Designing a minibinder against a Streptomyces family I36 peptidase inhibitor

A tryptophan in a surface loop was the most distinctive residue of this site, where it was joined by a tyrosine, a second tryptophan and the valine that ends the chain. The target was a peptidase inhibitor family I36 protein from Streptomyces, possibly a single domain of it, and the binder was a helical miniprotein of 86 residues.

Target sequence: MKLKSKIAGTLLAAGLAVSALPLTASPAQAASKHVGQNGNESRCYSTGYYVCFYYSTWNSAYWGGWNDNANLGDNYYRAGTGSGAGQVVRNNARKIQCDSWAAYCRSYYSPNYSGNYDWLYGGQRGELYYTWNNNASVYIGV

Starting binder: NVELAFENAEKAVGSKTLSDFRFHLKKYIASLRAAKRAGELDAKLVKKQIKRILKLHKKIAKSGEYTEEHAKEAGALFRKIKKEIQ

Backbone model:
């Protein structure tokens, strides 16, 4: 009887419609790299910042923060702190310190904690890799 | 590790300088994280308390000094934390 097959088809179509929601594509996974070695840069340590970026060398200009920062583009290296002072921090850092106040820090390629990232534990510092001169945001883990 | 955390909290409150306060406060936080790693404290509980401690530290760090009022605030907070942990 066509009635039974139409009823079964209707129920199957309703079930398929619910199950047909597009969850098939996984988002692309961001690449990450651990860049930390144990150690403290003295200026970041002594000021009590939770994370610091460095223009180039450990003696170059630095910027420090106490908070997550979704866009480093309106942050500038501290005046009088060395080569790179007064320049923008975003996309302009080669090294990072994560202080032991934090559990970890992540330097992200894109704003809003997005894209490839470098990470390190609190109490570590290192040379950026994915975000070497491509640091757009920073997250401070607790 | 929990007893060590409470010892470091008391030393932090009793500090005379910002430098000493920071030194003992870092040990307090480190002891709480060690207690978490050892299974002595719940991870969510530790995260909650460290957030409260860091909020206080940020306030004190921005002021550039460790005052008697800060010591009273720290004492009150650390007593609350101790009560919630026990």
């Amino acid at each position: 009887m066509k009635l039974k097959s139409k009823i079964a088809g209707t129920l199957l179509a309703a079930g398929l419609a619910v199950s047909a929601l597009p969850l098939t594509a996984s988002p692309a996974q961001a690449a990450s790299k651990h860049v930390g070695q144990n150690g403290n840069e003295s200026r970041c340590y002594s000021t009590g910042y939770y994370v610091c970026f460095y223009y180039s060398t450990w003696n170059s200009a630095y910027w420090g923060g106490w908070n997550d920062n979704a866009n480093l583009g309106d942050n500038y290296y501290r005046a009088g702190t060395g080569s790179g002072a007064g320049q923008v921090v975003r996309n302009n850092a080669r090294k990072i310190q994560c202080d032991s106040w934090a559990a970890y820090c992540r330097s992200y390629y894109s704003p809003n904690y997005s894209g490839n990232y470098d990470w390190l534990y609190g109490g570590q510092r290192g040379e950026l890799y994915y975000t070497w001169n491509n640091n757009a945001s920073v997250y401070i883990g607790v | 590790n929990v007893e060590l955390a409470f010892e470091n909290a008391e030393k932090a409150v009793g500090s005379k300088t910002l430098s000493d306060f920071r030194f003992h406060l870092k040990k307090y936080i480190a002891s709480l994280r060690a207690a978490k790693r050892a299974g002595e404290l719940d991870a969510k509980l530790v995260k909650k308390q460290i957030k409260r401690i860091l909020k206080l530290h940020k306030k004190i760090a921005k002021s550039g000094e460790y005052t008697e009022e800060h010591a009273k605030e720290a004492g009150a907070l650390f007593r609350k934390i101790k009560k919630e942990i026990q």

All structures and outcomes here were computed predictions, and none was measured in the laboratory.

In the starting model, the binder's second helix laid Arg22, Leu25, Lys26 and Ile29 against that loop tryptophan, the target's Trp101. Lys26 also formed a salt bridge with the target's Asp99, while Arg22 and Arg33 hydrogen-bonded to the target's backbone. The third helix ran past the target's Val142, Trp101, Tyr50 and Trp66. Each candidate carried one substitution in the binder and was compared with the parent sequence, meaning the best design up to that point.

1. K27A was predicted to be harmless, with no real gain or loss. Although it lay on the second helix, Lys27 had no stable contact with the target, and neither did the alanine. The parent sequence stayed as it was.

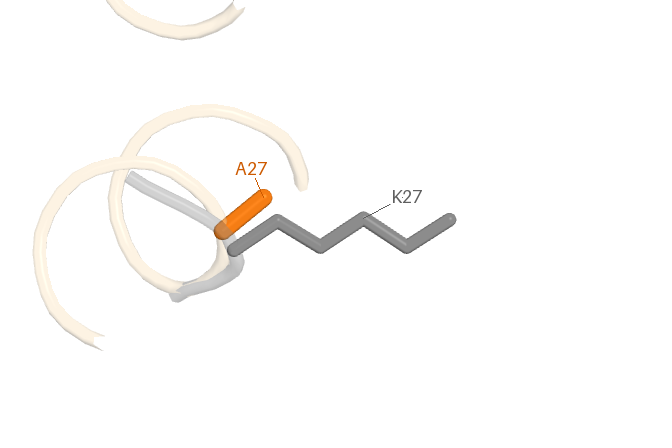
K27A, with no target residue near enough to draw; in the close-ups the old side chain is gray, the new one orange and target residues blue. Only one of the repeated predictions is pictured each time, with dashes for its possible hydrogen bonds; the text follows the consensus of the predictions, so the two can differ.

2. A61W was predicted to be very harmful. Ala61, on the third helix, had rested against the target's Trp66. The tryptophan kept that contact and reached the target's Thr47, while the binder's Lys47 gained a contact with the target's Val142. However, the binder's Arg22 lost its hydrogen bond to Thr47, and its Ile50 and His57 no longer packed against their partners, Val142 and Tyr50. The large ring probably wedged the two surfaces out of register.

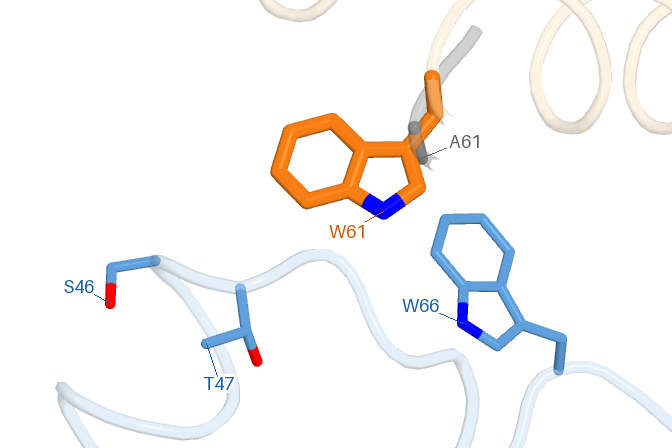
A61W with the target's Ser46, Thr47 and Trp66.

3. For R33H, the prediction was severe harm. Arg33, on the second helix, had hydrogen-bonded to the backbone of the target's Ser100 and Trp101 and lain against its Ala103. With histidine, the binder could not be placed reliably. The shorter side chain presumably could not stand in for a long arm tipped with several hydrogen-bond donors.

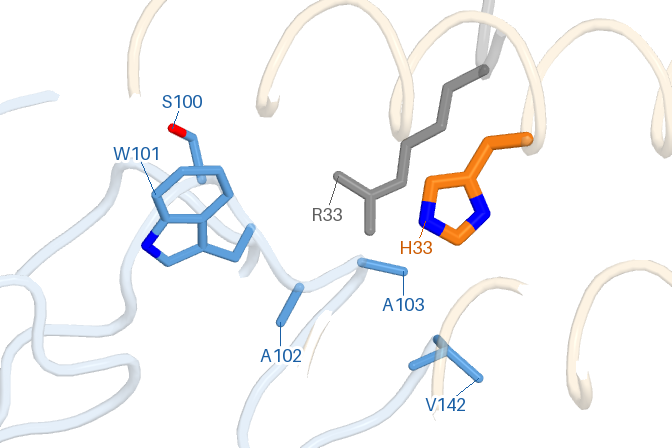
R33H with the target's loop from Ser100 to Ala103, and Val142.

4. R33S was also predicted to be very harmful, and again no dependable complex emerged. Serine can donate a hydrogen bond, but only close to its own helix. Together, the two substitutions suggested that polarity alone was insufficient and that arginine's reach to the target's loop mattered.

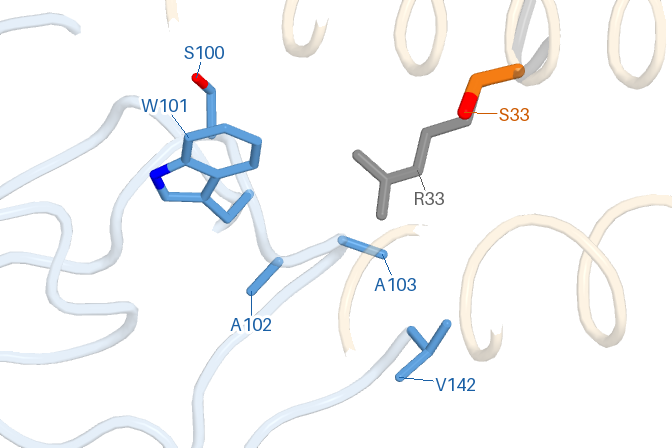
R33S superimposed on the parent's pose, with the target's Ser100 to Ala103 and Val142.

5. K47R came out as harmless in the prediction, leaving the design about level. The binder's Lys47, on the third helix, only grazed the target's Val142, and arginine did the same with the same charge. The binder's Arg22 lost its hydrogen bond to the target's Thr47 at no apparent cost. The substitution was not kept.

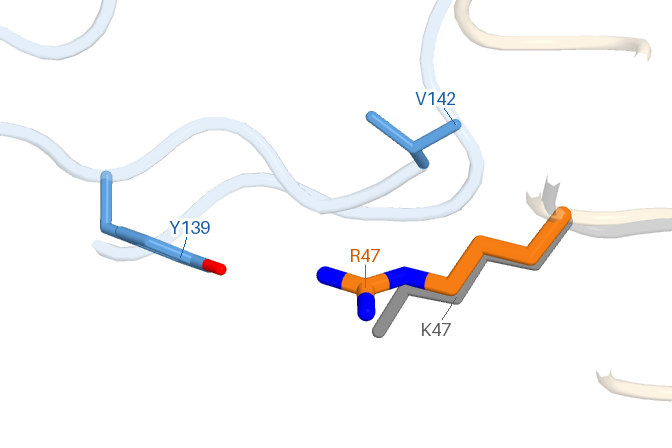
K47R with the target's Tyr139 and Val142.

6. K58A was predicted to be helpful, and this candidate became the parent sequence. Lys58, on the third helix, had packed against the target's Trp66 and hydrogen-bonded to its Asn67. Alanine gave up that bond but stayed against Trp66, and its backbone now formed a hydrogen bond with the target's Tyr50. The binder's Lys47 also settled against the target's Val142. Removing a long, flexible side chain may have let the helix sit more snugly on the aromatic surface.

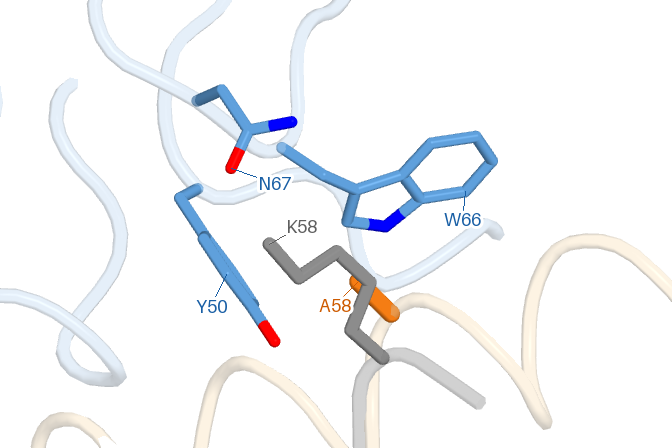
K58A with the target's Tyr50, Trp66 and Asn67.

7. K47R, tried again with Ala58 in place, was predicted to be harmless and no more. The binder's Lys47 now packed against the target's Val142, and arginine preserved this contact, probably because either residue offers a similar hydrocarbon stem. Lysine was retained.

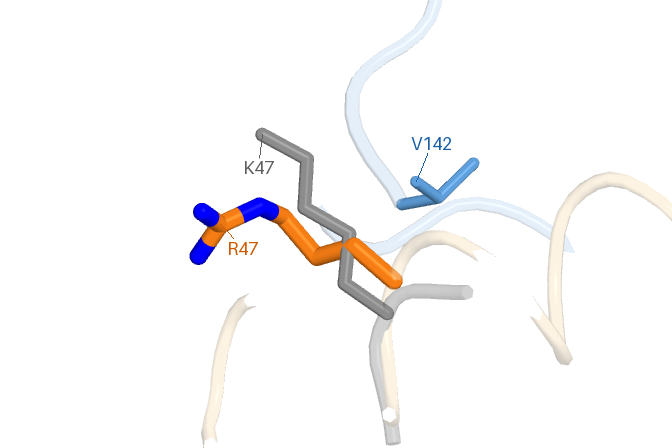
K47R with the target's Val142.

8. The prediction for I50L was harmful. The binder's Ile50, on the third helix, packed against the target's Val142. Leucine did too, and the binder's Leu54 even gained a contact with that valine, so the contacts did not explain the decline. Isoleucine branches closer to the backbone, which may have given a better fit.

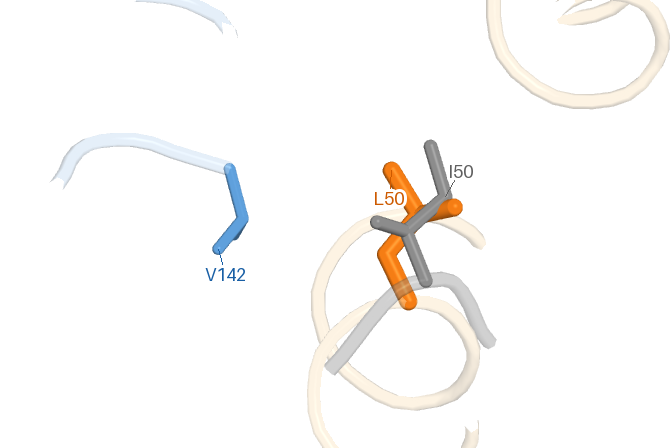
I50L with the target's Val142.

9. A61G was predicted to do great harm. Without its methyl group, the binder's position 61 lost its hold on the target's Trp66. A salt bridge appeared between the binder's Lys51 and the target's Asp68, but the binder's Arg22 lost its bonds to Ser46 and Thr47, and its Arg33 lost the bond to Ser100. Glycine also tends to destabilize helices. With tryptophan apparently too large and glycine too small, alanine seemed well matched to the space.

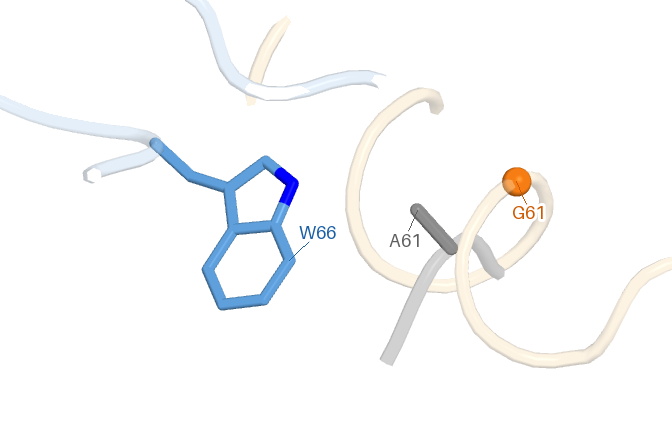
A61G with the target's Trp66.

10. R22P was predicted to be very harmful. Arg22, on the second helix, had hydrogen-bonded to the backbone of the target's Ser46 and Thr47 and packed against its Thr47, Gly48 and Trp101. Proline made no lasting contact, and the binder shifted. Its Lys26 moved to the target's Gly48 and Tyr50, its Leu25 and Ile29 left Trp101, and its Arg33 lost the bond to Ser100. Proline lacks a backbone amide hydrogen and may have distorted the helix.

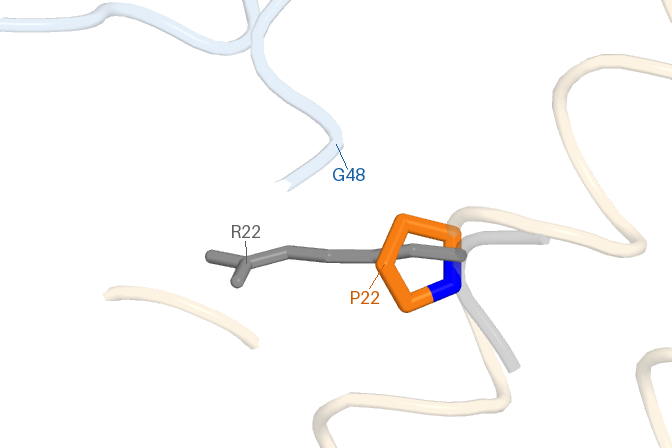
R22P with the target's Gly48, the old binder superimposed on the new pose.

11. Severe harm was likewise predicted for R22F. Phenylalanine packed against the target's Trp101 but could not replace arginine's hydrogen bonds. The binder's Lys26 gained a contact with the target's Ser100, while its Ala58 lost the backbone bond to the target's Tyr50. A rigid, nonpolar ring may have fitted poorly beside the polar backbone around the target's Ser46 and Thr47.

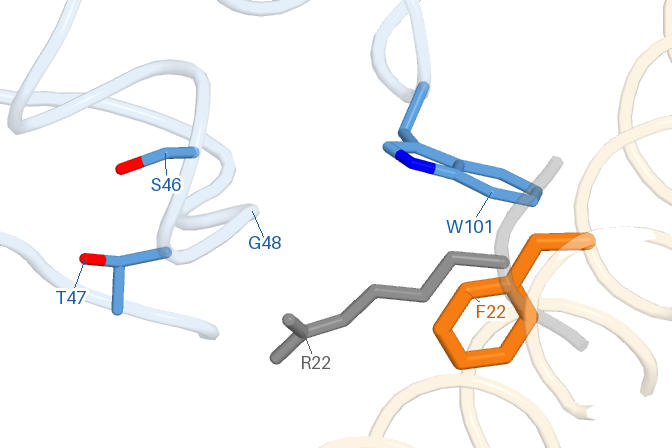
R22F with the target's Ser46, Thr47, Gly48 and Trp101.

12. I29L was predicted to be harmful. Isoleucine and leucine at this position on the second helix both packed against the target's Trp101, and no other contact changed to account for the result. As at the binder's position 50, the shape of the side chain may have mattered even though its size and hydrophobicity were preserved.

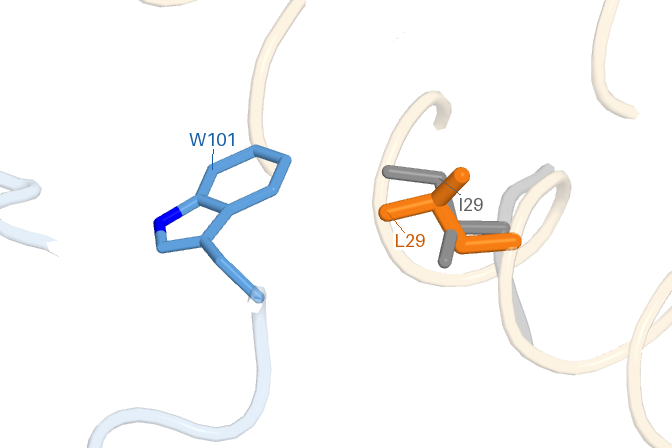
I29L with the target's Trp101.

13. R22Q was predicted to be helpful and was carried forward with K58A in the new parent sequence. Glutamine stayed against the target's Trp101 while giving up arginine's hydrogen bonds to Ser46 and Thr47 and its packing on Thr47 and Gly48. Those bonds were evidently dispensable, though their loss did not explain the gain. A neutral, polar side chain that suits a helix may have been easier to accommodate than arginine, proline or phenylalanine.

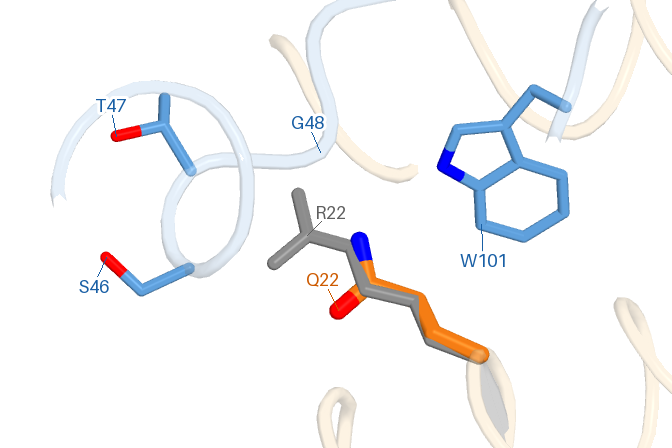
R22Q with the target's Ser46, Thr47, Gly48 and Trp101.

14. I50F proved very harmful in the prediction. Where the binder's isoleucine had packed against the target's Val142, phenylalanine left the binder without a reliable placement. Since even leucine had been unfavorable, a broad ring was probably too much for a closely fitted space.

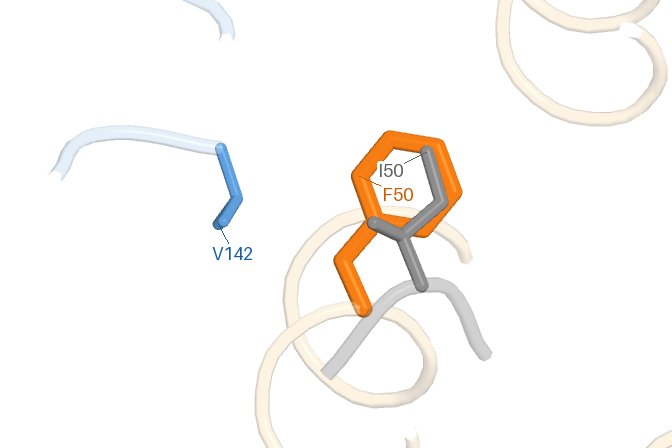
I50F with the target's Val142.

15. H57Y was predicted to be very harmful. His57, on the third helix, had hydrogen-bonded to the target's Tyr50 and packed against both that residue and Trp101. Tyrosine instead bonded to the backbone of the target's Gly48 and packed against its Tyr50 and Trp66. The binder moved, with its Gln22 and Leu25 leaving Trp101 and its Lys26 trading Ser100 for the target's Gly48, Tyr49 and Tyr50. The longer side chain apparently could not fit the original arrangement.

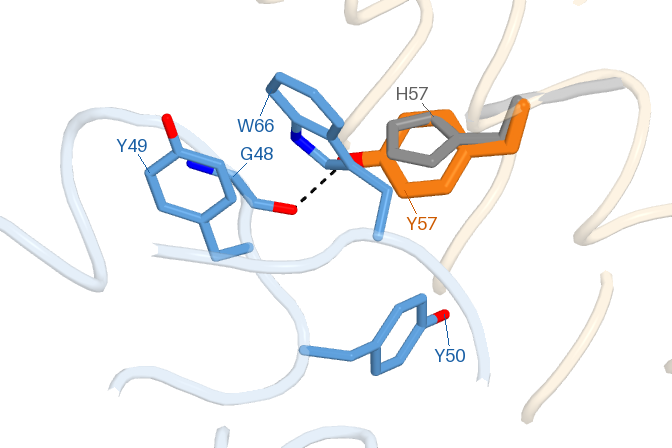
H57Y with the target's Gly48, Tyr49, Tyr50 and Trp66, the old binder superimposed on the new pose.

16. The prediction for H57A was also severe harm, with no trustworthy complex. Alanine removed both the hydrogen bond to the target's Tyr50 and the ring that had touched Tyr50 and Trp101. Taken with the tyrosine result, this suggested that the position needed histidine's combination of a compact ring and a well-placed polar nitrogen.

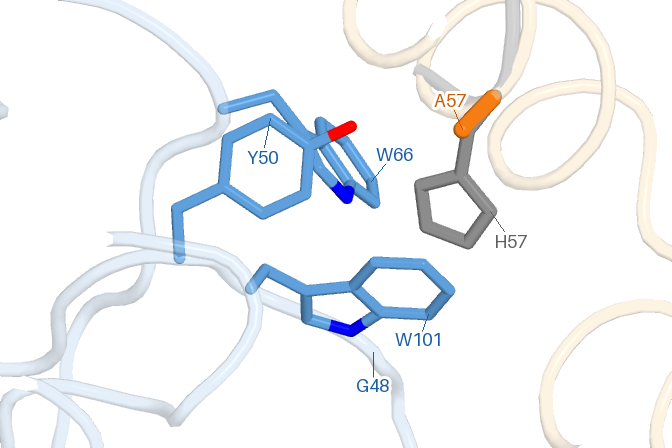
H57A superimposed on the parent's pose, with the target's Gly48, Tyr50, Trp66 and Trp101.

17. I50Y was predicted to be very harmful. As with phenylalanine, replacing the isoleucine that packed against the target's Val142 left the binder's position uncertain. Adding a hydroxyl did nothing to rescue the ring, consistent with a problem of bulk and shape.

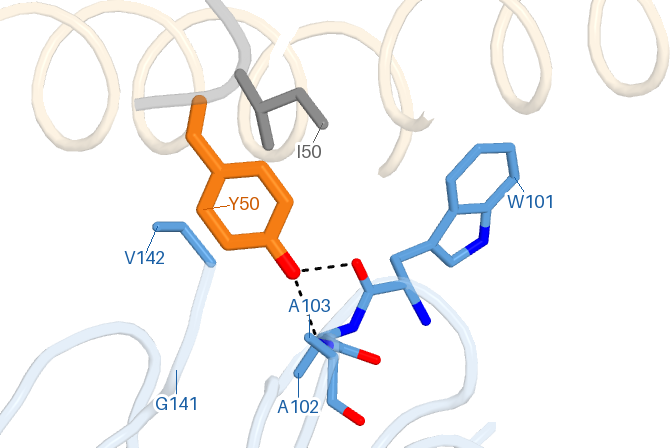
I50Y with the target's Trp101, Ala102, Ala103, Gly141 and Val142.

18. Great harm was predicted for I50K, which also gave no convincing complex. Lysine is slimmer than the aromatic residues, but it put a flexible, charged chain where a branched hydrocarbon had met the target's Val142. This spot appeared to need nonpolar character as well as a close fit.

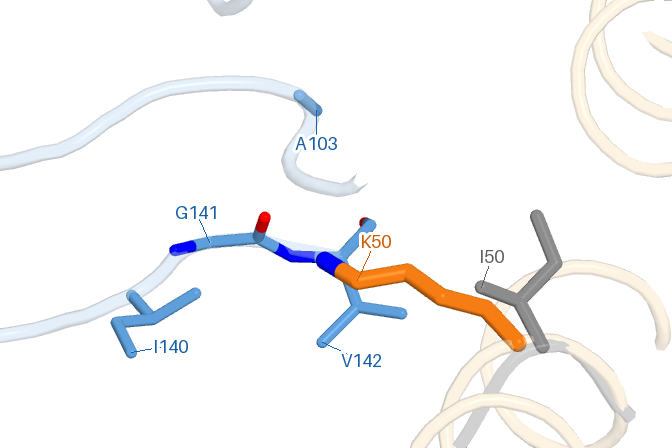
I50K superimposed on the parent's pose, with the target's Ala103, Ile140, Gly141 and Val142.

19. Q22K was predicted to be very harmful. Lysine kept glutamine's contact with the target's Trp101 and added a hydrogen bond to the backbone of its Thr47, but the binder's Ala58 lost its bond to the target's Tyr50, as it had with R22F. Reaching Thr47 may have compromised the seating of the third helix. Both positively charged residues tried here fared worse than glutamine, despite making more hydrogen bonds.

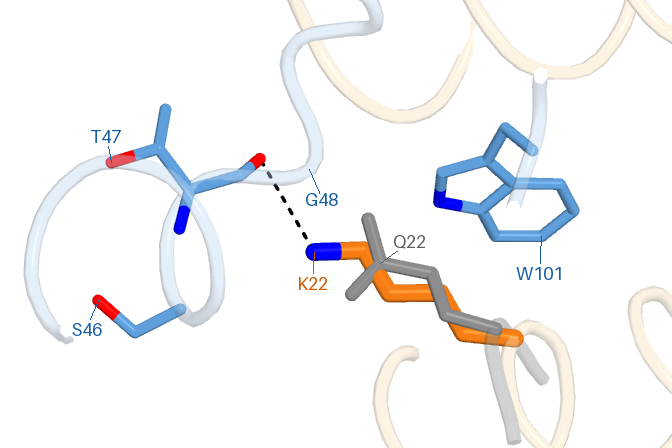
Q22K with the target's Ser46, Thr47, Gly48 and Trp101.

The best design overall was candidate 13, which combined K58A and R22Q. It was predicted to bind far better than the starting design, and its interface was modelled with confidence.

Final binder: NVELAFENAEKAVGSKTLSDFQFHLKKYIASLRAAKRAGELDAKLVKKQIKRILKLHAKIAKSGEYTEEHAKEAGALFRKIKKEIQ

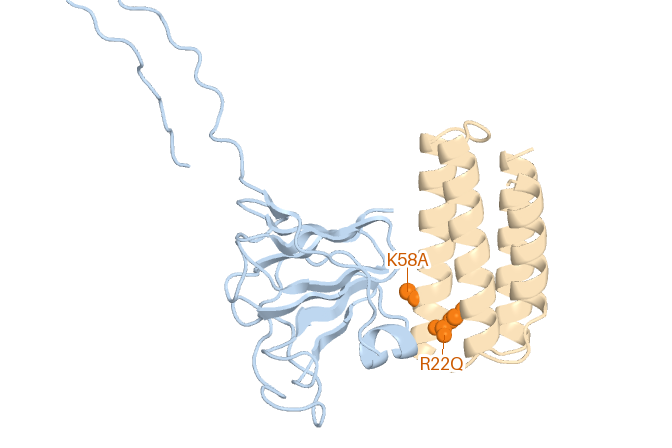
The whole final complex, with the target pale blue, the binder pale orange and the substituted side chains, Gln22 and Ala58, as orange spheres.

The predictions favored a binder that surrounded the target's Trp101 and anchored its loop. The binder's Gln22, Leu25, Lys26, Ile29, Leu54 and His57 all packed against that ring, with isoleucine preferred to leucine at position 29 and neutral, polar glutamine the best residue tried at 22. The loop called for the long reach of the binder's Arg33 to the backbone of Ser100 and Trp101. The binder's Lys26 added a salt bridge to Asp99 and a hydrogen bond to Ser100, although it, like Leu25 and Leu54, was never varied.

Along the third helix, the predictions favored histidine at binder position 57 to bond with the target's Tyr50, alanines at 58 and 61 to lie close against its Trp66, and isoleucine at 50 to meet its Val142. The binder's positions 27 and 47 tolerated the changes tried. The substitutions to avoid were shorter replacements for Arg33, tyrosine or alanine at 57, leucine, aromatic rings or lysine at 50, tryptophan or glycine at 61, and proline, phenylalanine or lysine at 22. In these models, a close fit of both helices seemed to count for more than an extra hydrogen bond at the edge of the site.